The binder covers a patch of helix and neighbouring loop on a response regulator transcription factor from an Actinomycetes bacterium. The patch combines exposed hydrophobic side chains with several charged ones. The binder is a 70-residue minibinder with three helices. All structures and binding outcomes described here are computed, and none is measured.

Target sequence: MTPFGMSTDGGQEQGPAGLGQGIGEKRDTIRVFLCDDVPEFRALMRFALEEDPVLHVVGEAGDGETAIEGVVSTAADVILLDLAMPDRDGLETIPRLREAAPSCSIIVLSGFSEARMGTQVRDAGANGYVEKGESFAGIRRAVRRATAAPDGG

Starting binder sequence: DYYEYLKPLFRRALRVMAEYLEERGLTLSPDEVTQFLAAVAFYAHNHGGPIDDAAIEDILEEVIERLARR

Modelled complex:
Amino acid sequence: MTPFGMSTDGGQEQGPAGLGQGIGEKRDTIRVFLCDDVPEFRALMRFALEEDPVLHVVGEAGDGETAIEGVVSTAADVILLDLAMPDRDGLETIPRLREAAPSCSIIVLSGFSEARMGTQVRDAGANGYVEKGESFAGIRRAVRRATAAPDGG
Amino acid sequence: DYYEYLKPLFRRALRVMAEYLEERGLTLSPDEVTQFLAAVAFYAHNHGGPIDDAAIEDILEEVIERLARR
């Protein structure tokens, strides 16, 4: 038992070996955008992510359309995108994000298992899939993997 | 702003959980911790007053019972 980011597993996510060195731009942070229609869940995800000082939530949205605009305006490196939003929603947003923000990694965060939905979301353009029951450390690991720098700067 | 309210509550909830579990020799999986914090956030949304440690403990016990007997 323990809060995420503290001594629970000991072997919990440590961040990729080269991340702090390789991202050398003007900062060592990964810019994360959150899209989920439940404000409490967005707050929980922000809490989970910001316990890692490399991860910085730069924006949030409650629907896909607002998320597309926000990802572009904030220049987010990665979006955590919920599939089960009302309206037009998570799956339809993925290809639109791919087109509007081609360099933003798309990680789907969903209550459905990856076995059920993973192929469909990857075919739509997603870069990763995380189940909502995943640990905070697992979520942070998925984000870091999706944005690992190819060369460093 | 809403996050500014919830962040210290989440931290306090984790402290209460850690003390509660240690005193009883219990552990929670990461999924159970996530469910607990989500429940705290929903409780806070639905209640207008301060949330004391006893309420947090009640939420924790409900989550433990709901997720499974281990």

At the start, binder helix 1 lies along target P39, E40, A43, L44, R46 and F47. Binder helix 2 meets target V38, E40 and L44, along with S135 and F136. Each step makes its substitutions on the running best, initially the starting design, and is compared with it.

## Step 1: L14E and P30L

Binder L14, in helix 1, rests against target F47, and binder P30, in helix 2, against target S135. As far as predicted binding goes, L14E with P30L is strongly detrimental, and the pair is dropped. The variant has no reliable placement on the target. A carboxylate is probably a poor replacement for leucine beside an aromatic ring, though losing the rigid proline could also matter.

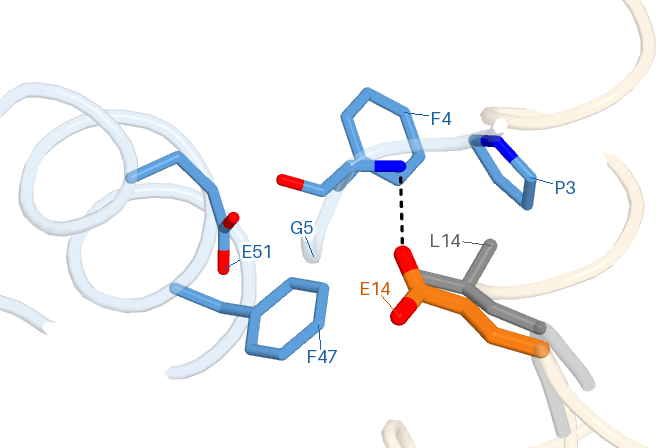
L14E near target F47 and E51, with the old side chain gray, the new one orange and target residues blue. In every panel, a dashed line is a polar contact in that particular model; the text goes by what most predictions agree on, which may be fewer bonds.

## Step 2: M17L and D31H

Binder M17, in helix 1, has no consistent target contact, while D31, in helix 2, grazes target G133. Benchmarked against the running best, the M17L/D31H variant ranks far lower for predicted binding and is set aside. Its position on the target is uncertain. The sparse original contacts do not explain so large a loss.

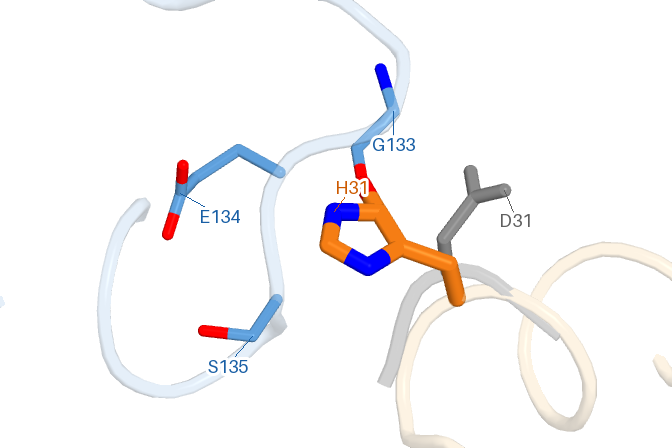
D31H beside target G133, E134 and S135.

## Step 3: F10L and A41Q

Binder F10, in helix 1, sits against target A43, L44 and F47. Binder A41, in helix 2, touches target E40. What F10L with A41Q does to modelled binding is reduce it sharply, so neither is kept. No dependable complex emerges. Leucine may underfill the space the ring occupies, or glutamine may crowd a spot sized for alanine.

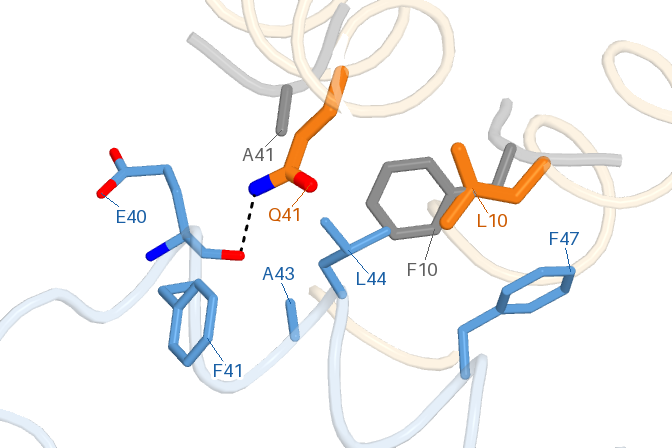
F10L and A41Q among target E40, F41, A43, L44 and F47.

## Step 4: L14Y

L14Y alone puts an aromatic side chain in place of the binder leucine that touches target F47. For predicted binding, the substitution is detrimental, and leucine stays. The variant cannot be placed with confidence. Tyrosine could in principle stack with phenylalanine, but its bulk or polar hydroxyl seems to fit poorly here.

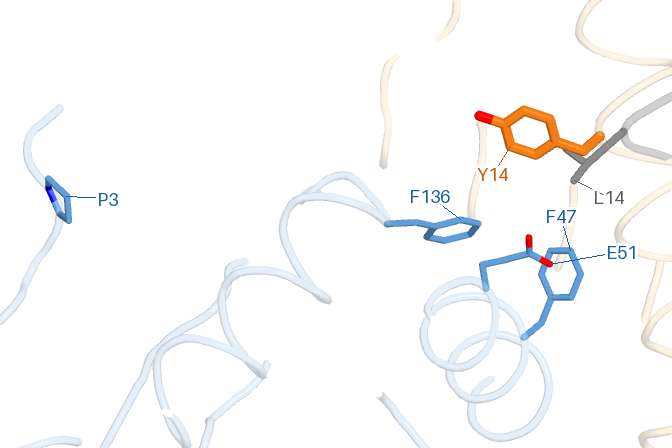
L14Y with target P3, F47, E51 and F136.

## Step 5: T34D and A41H

In binder helix 2, T34 lightly brushes target L44, K132, E134 and F136, and A41 touches target E40. Against the running best, the T34D/A41H variant ranks far lower for computed binding and is discarded. Its binding geometry is unresolved. Aspartate would bring negative charge near hydrophobic residues and target E134, while histidine, like glutamine earlier, may be too large for binder position 41.

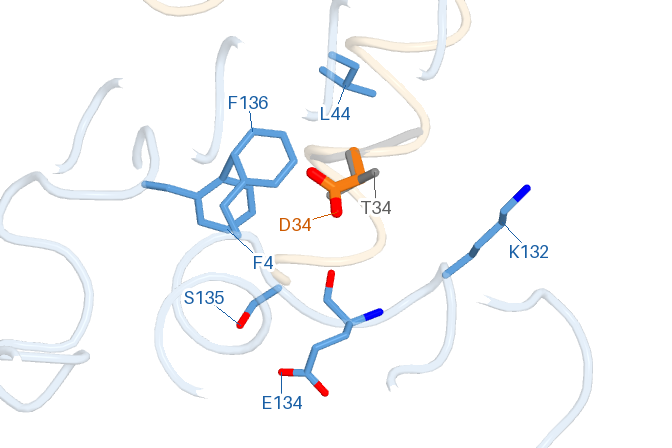
T34D, laid onto the earlier design's pose, near target L44, K132, E134 and F136.

## Step 6: E19D and L26Y

Binder E19 lies in helix 1 and L26 in the following loop, and neither keeps contact with the target. What E19D with L26Y does to predicted binding is improve it, making this variant the running best.

Neither new residue settles against the target, but the binder shifts. Its Y3 gains packing and a hydrogen bond with target E50, its P30 leaves target S135, and its D31 comes close to the like-charged target E134. The benefit is presumably indirect and cannot be assigned to either substitution.

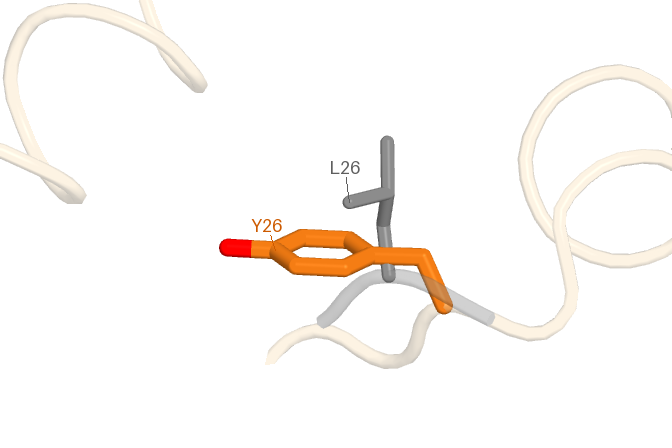
L26Y, with no target residue close enough to be drawn.

## Step 7: L6P and F42Y

In the shifted complex, binder L6 in helix 1 contacts target E40 and A43, and binder F42 in helix 2 contacts target F41. As far as modelled binding goes, L6P with F42Y is severely detrimental, and both are dropped. No convincing arrangement is found. Proline lacks the backbone NH that helical hydrogen bonding uses, so it is a plausible cause, although the added tyrosine hydroxyl may contribute.

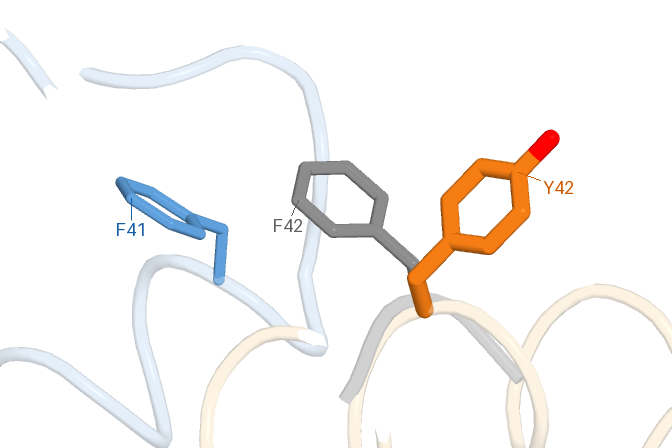
F42Y, laid onto the earlier design's pose, beside target F41.

## Step 8: L37E and H45R

In binder helix 2, L37 nestles against target L44 and F136. Binder H45, further along, touches target V38 and E40 and hydrogen-bonds to the latter. Benchmarked against the running best, the L37E/H45R variant ranks far lower for predicted binding and is not kept. It has no trustworthy docked position. Burying glutamate between hydrophobic side chains would be costly, though this pair alone cannot separate the two effects.

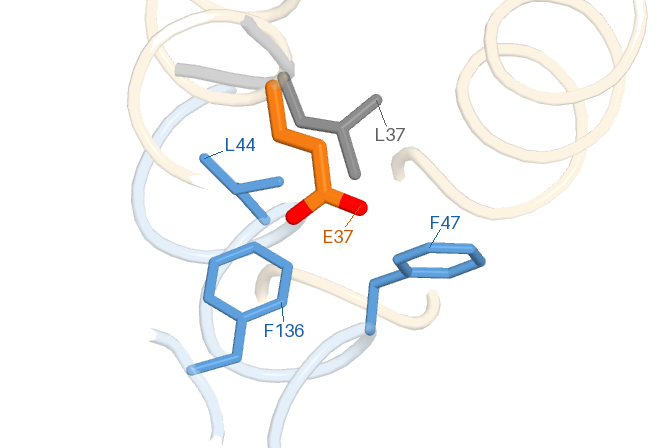
L37E, laid onto the earlier design's pose, facing target L44, F47 and F136.

## Step 9: H45R

H45R is now made alone, replacing the binder histidine that touches target V38 and hydrogen-bonds to target E40. Its effect on computed binding is an improvement, and it joins the running best.

Binder R45 packs against target E40 and forms a salt bridge with it. The long, positively charged side chain apparently outweighs the loss of the target V38 contact and of a hydrogen bond from binder T34 to the backbone of target F136. This result also points to L37E as the problem in step 8.

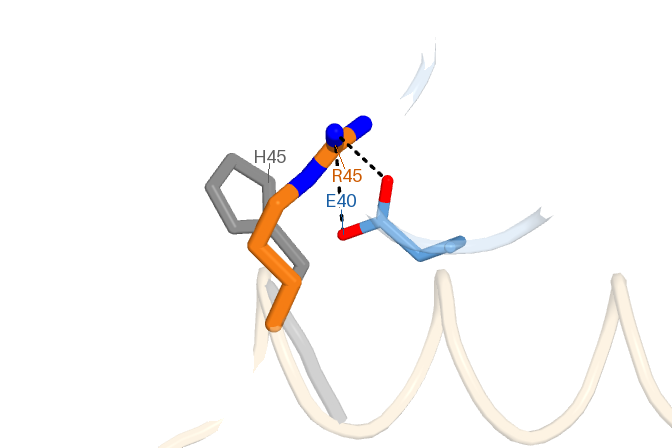
H45R at target E40, with the old binder laid onto the new pose.

## Step 10: F10M and L14K

Binder F10 contacts target A43, L44 and F47, and binder L14 also leans on F47. For predicted binding, F10M with L14K is strongly detrimental, and the pair is dropped. The model gives no firm placement. Trading a rigid ring for flexible methionine while adding a charge nearby probably disrupts the hydrophobic cluster around target F47.

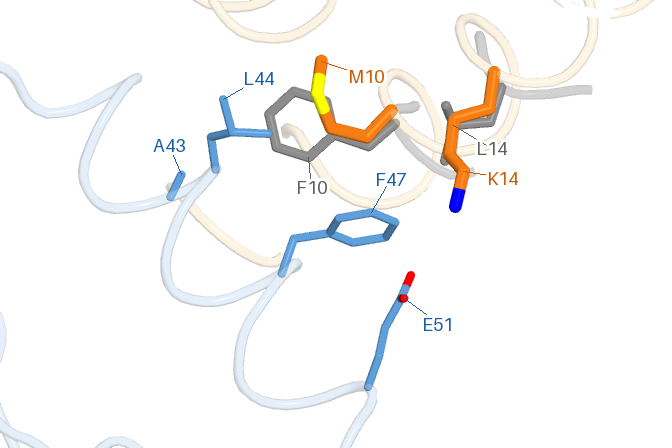
F10M and L14K near target A43, L44, F47 and E51.

## Step 11: A38V and A44Y

In binder helix 2, A38 only skims target F41 and L44, and A44 has no lasting target contact. Compared with the running best, the A38V/A44Y variant ranks higher for predicted binding, and both substitutions are carried forward.

Binder V38 still only skims the same residues, and Y44 does not engage the target. Binder Y3 gives up its contacts with target E50 and hydrogen-bonds to the backbone of target F47. Valine may fill space better, or tyrosine may adjust the binder's fold, but the contacts offer no clear explanation.

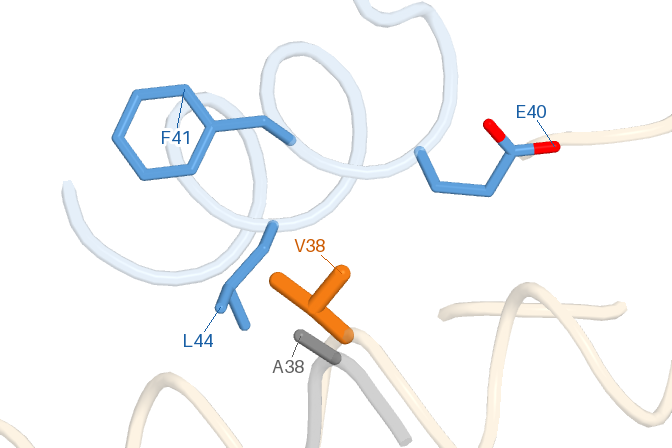
A38V facing target E40, F41 and L44.

## Step 12: Y2L and L14A

In binder helix 1, Y2 hydrogen-bonds to target E40 and L14 contacts target F47. What Y2L with L14A does to modelled binding is reduce it greatly, so the running best stands.

Binder L2 touches target P39 but has no hydroxyl to offer E40, and A14 falls short of the target. Binder Y3 also loses its hydrogen bond to the target F47 backbone. Weakening two anchors of one helix probably explains the drop, in unknown proportions.

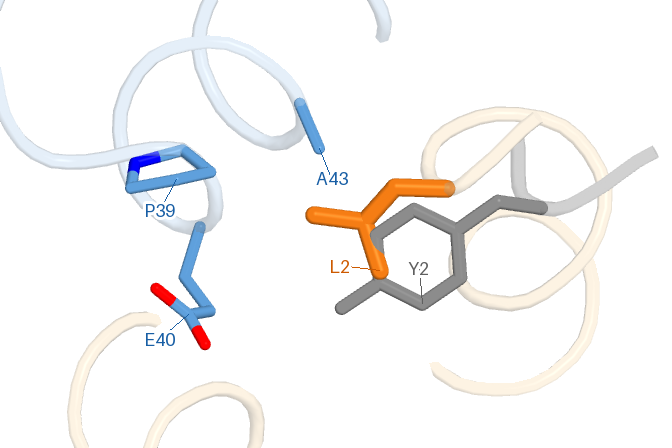
Y2L near target P39, E40 and A43.

## Step 13: Y3W

Binder Y3 lies against target A43, R46 and F47 and hydrogen-bonds to the F47 backbone. As far as computed binding goes, Y3W is detrimental, and tyrosine is retained.

Tryptophan touches the same residues without making the hydrogen bond. Binder Y2 also loses its hydrogen bond to target E40, and binder K7 its contact with target F47. The larger ring may nudge helix 1 out of position.

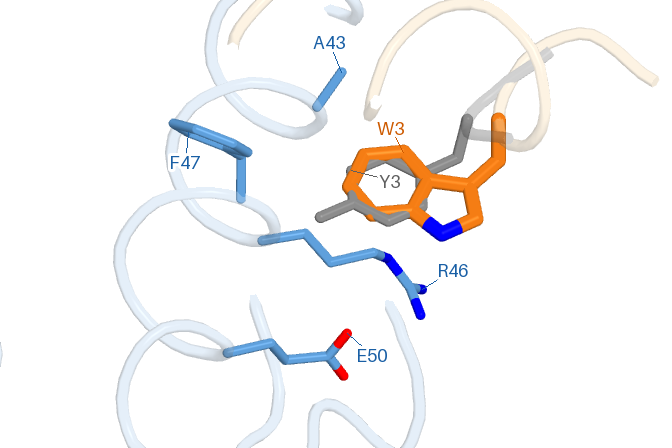
Y3W against target A43, R46, F47 and E50.

## Step 14: L6Y

Binder L6, in helix 1, now makes only glancing contact with target A43. Benchmarked against the running best, L6Y ranks lower for predicted binding and is set aside. Tyrosine packs more fully against target A43, but the hydrogen bond from binder Y2 to target E40 disappears. Extra bulk here seems to cost a more useful interaction nearby.

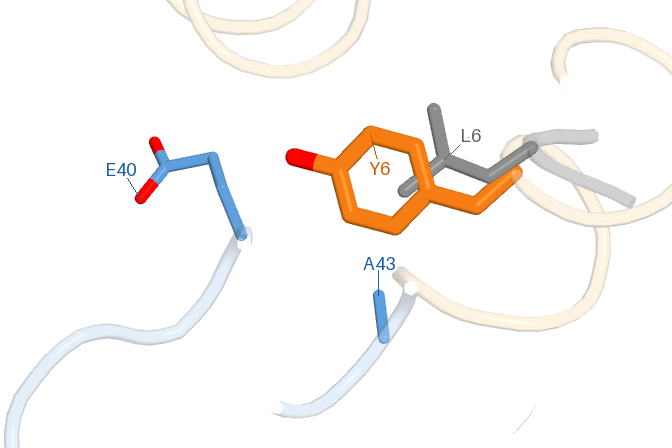
L6Y beside target E40 and A43.

## Step 15: F42K and I51V

Binder F42, in helix 2, rests on target V38 and E40, while I51 sits in a loop without consistent target contact. What F42K with I51V does to predicted binding is improve it, and the variant becomes the running best.

Binder K42 keeps only the contact with target E40, and V51 remains out of the interface. A positive side chain plausibly suits this acidic neighbour, although no salt bridge from K42 appears and the lysine's contribution is not isolated.

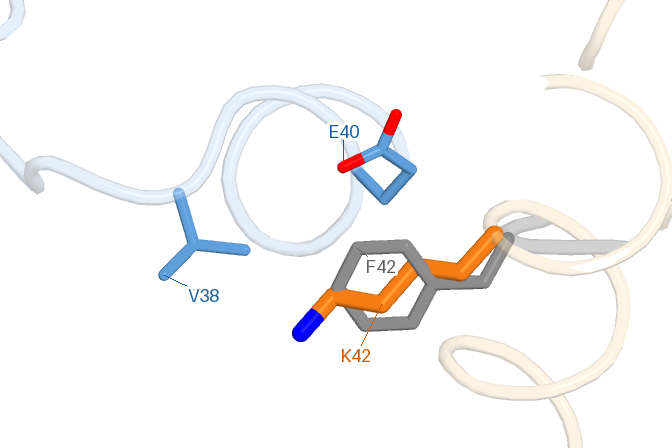
F42K near target V38 and E40.

## Step 16: Y3W and D31G

Binder Y3 contacts target A43, R46 and F47, and binder D31 now rests against target G133. For modelled binding, Y3W with D31G is detrimental, and neither is kept.

Binder G31 makes a backbone-to-backbone hydrogen bond with target G133. However, W3 loses touch with target A43, and binder Y2 loses both its packing and its hydrogen bond with target E40. The resemblance to step 13 implicates tryptophan and leaves the effect of glycine open.

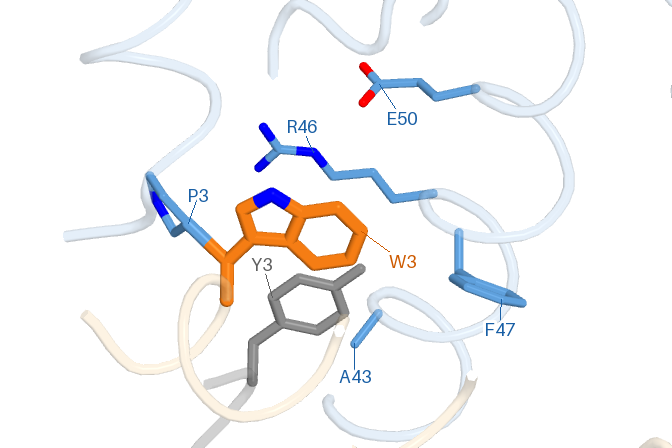
Y3W with target A43, R46, F47 and E50.

## Step 17: T27S and E57R

Binder T27, in a loop, and E57, in helix 3, have no regular contact with the target. Against the running best, the T27S/E57R variant ranks about equally for predicted binding and is not adopted. Neither replacement engages the target, which probably explains why even a charge reversal matters so little.

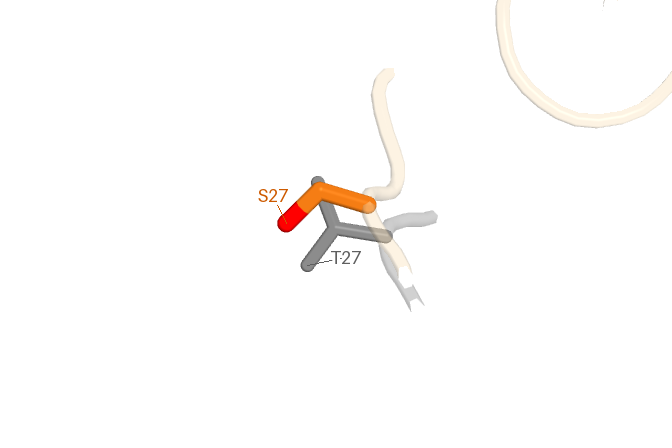
T27S, with no target residue near enough to be shown.

## Step 18: R24H and D58R

Binder R24, in helix 1, and D58, in helix 3, likewise lie outside the interface. What R24H with D58R does to computed binding is essentially nothing, and the running best is unchanged. The new side chains make no persistent target contacts, so their altered charges presumably have little to act on.

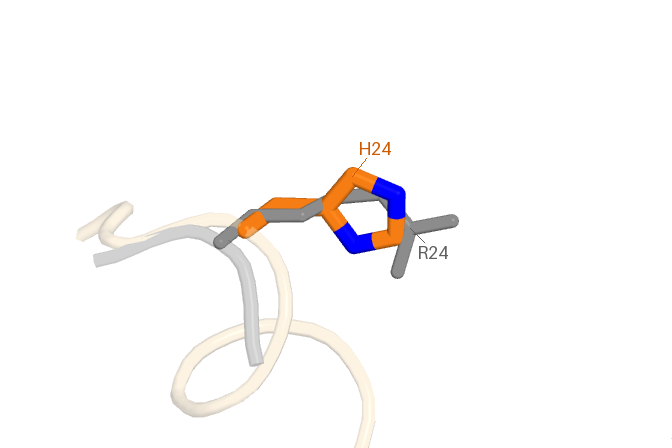
R24H, with no target residue within drawing range.

## Step 19: L37Q and V38I

In binder helix 2, L37 contacts target L44 and F136, and V38 contacts target F41. As far as predicted binding goes, L37Q with V38I is detrimental, and both are dropped.

Binder I38 reaches target E40, F41 and L44, and binder R11 gains a salt bridge with target E51. But Q37 loses target F136, binder Y2 stops packing on target E40, and binder T34 leaves target F41. As in step 8, a polar residue at position 37 probably suits its hydrophobic surroundings poorly, though isoleucine could also crowd its neighbours.

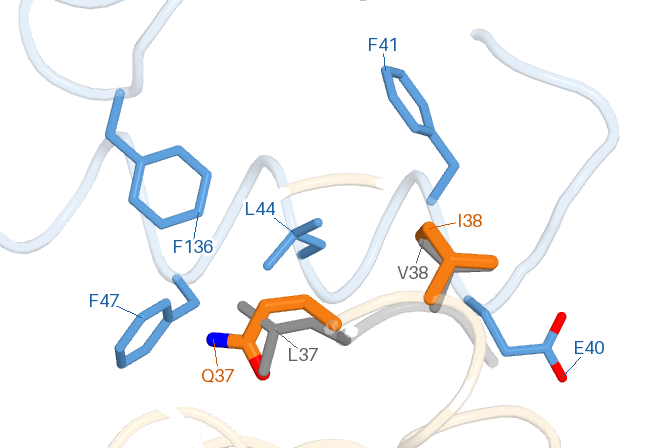
L37Q and V38I among target E40, F41, L44, F47 and F136.

## The resulting design

The overall best is the design from step 15, carrying E19D, L26Y, A38V, F42K, A44Y, H45R and I51V. Its predicted binding is far better than that of the start, and its interface is modelled with confidence.

Final binder sequence: DYYEYLKPLFRRALRVMADYLEERGYTLSPDEVTQFLVAVAKYYRNHGGPVDDAAIEDILEEVIERLARR

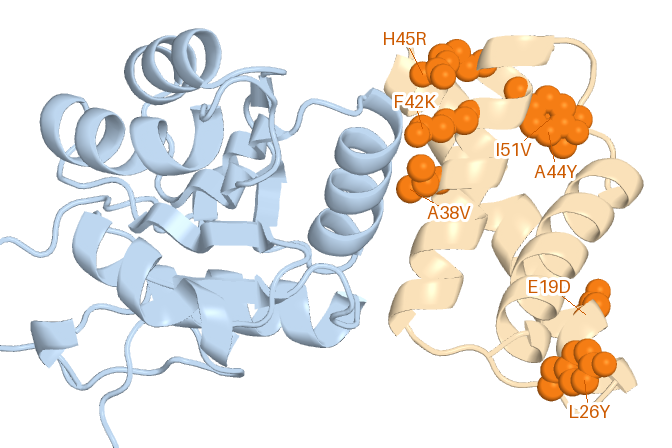
The whole final complex, with the target pale blue, the binder pale orange and side chains that differ from the start as orange spheres.

## What this target wants

The predictions favor hydrophobic cover over target A43, L44, F47 and F136. Binder F10 and L14 provide it around F47, flanked by K7 and R11, while binder L37 spans L44 and F136. Tyrosine is preferred to tryptophan at binder position 3, and leucine to tyrosine at positions 6 and 14. Binder T34 and V38 fit compactly against target F41, with P30 and D31 touching the target loop at S135 and G133.

At target E40, the predictions favor hydrogen bonding and positive charge: tyrosine at binder position 2, arginine at 45 and, less certainly, lysine at 42, with a small alanine at 41. The salt-bridging arginine has the clearest support, because it is tested alone.

The models argue against charged or polar residues at binder positions 14 and 37, non-aromatic replacements at 10, bulk at 41, proline within helix 1 and changes that displace Y2 from target E40. Much of this rests on paired substitutions and remains inference. Positions outside the interface are sometimes neutral and sometimes accompany a predicted gain, so they deserve attention too.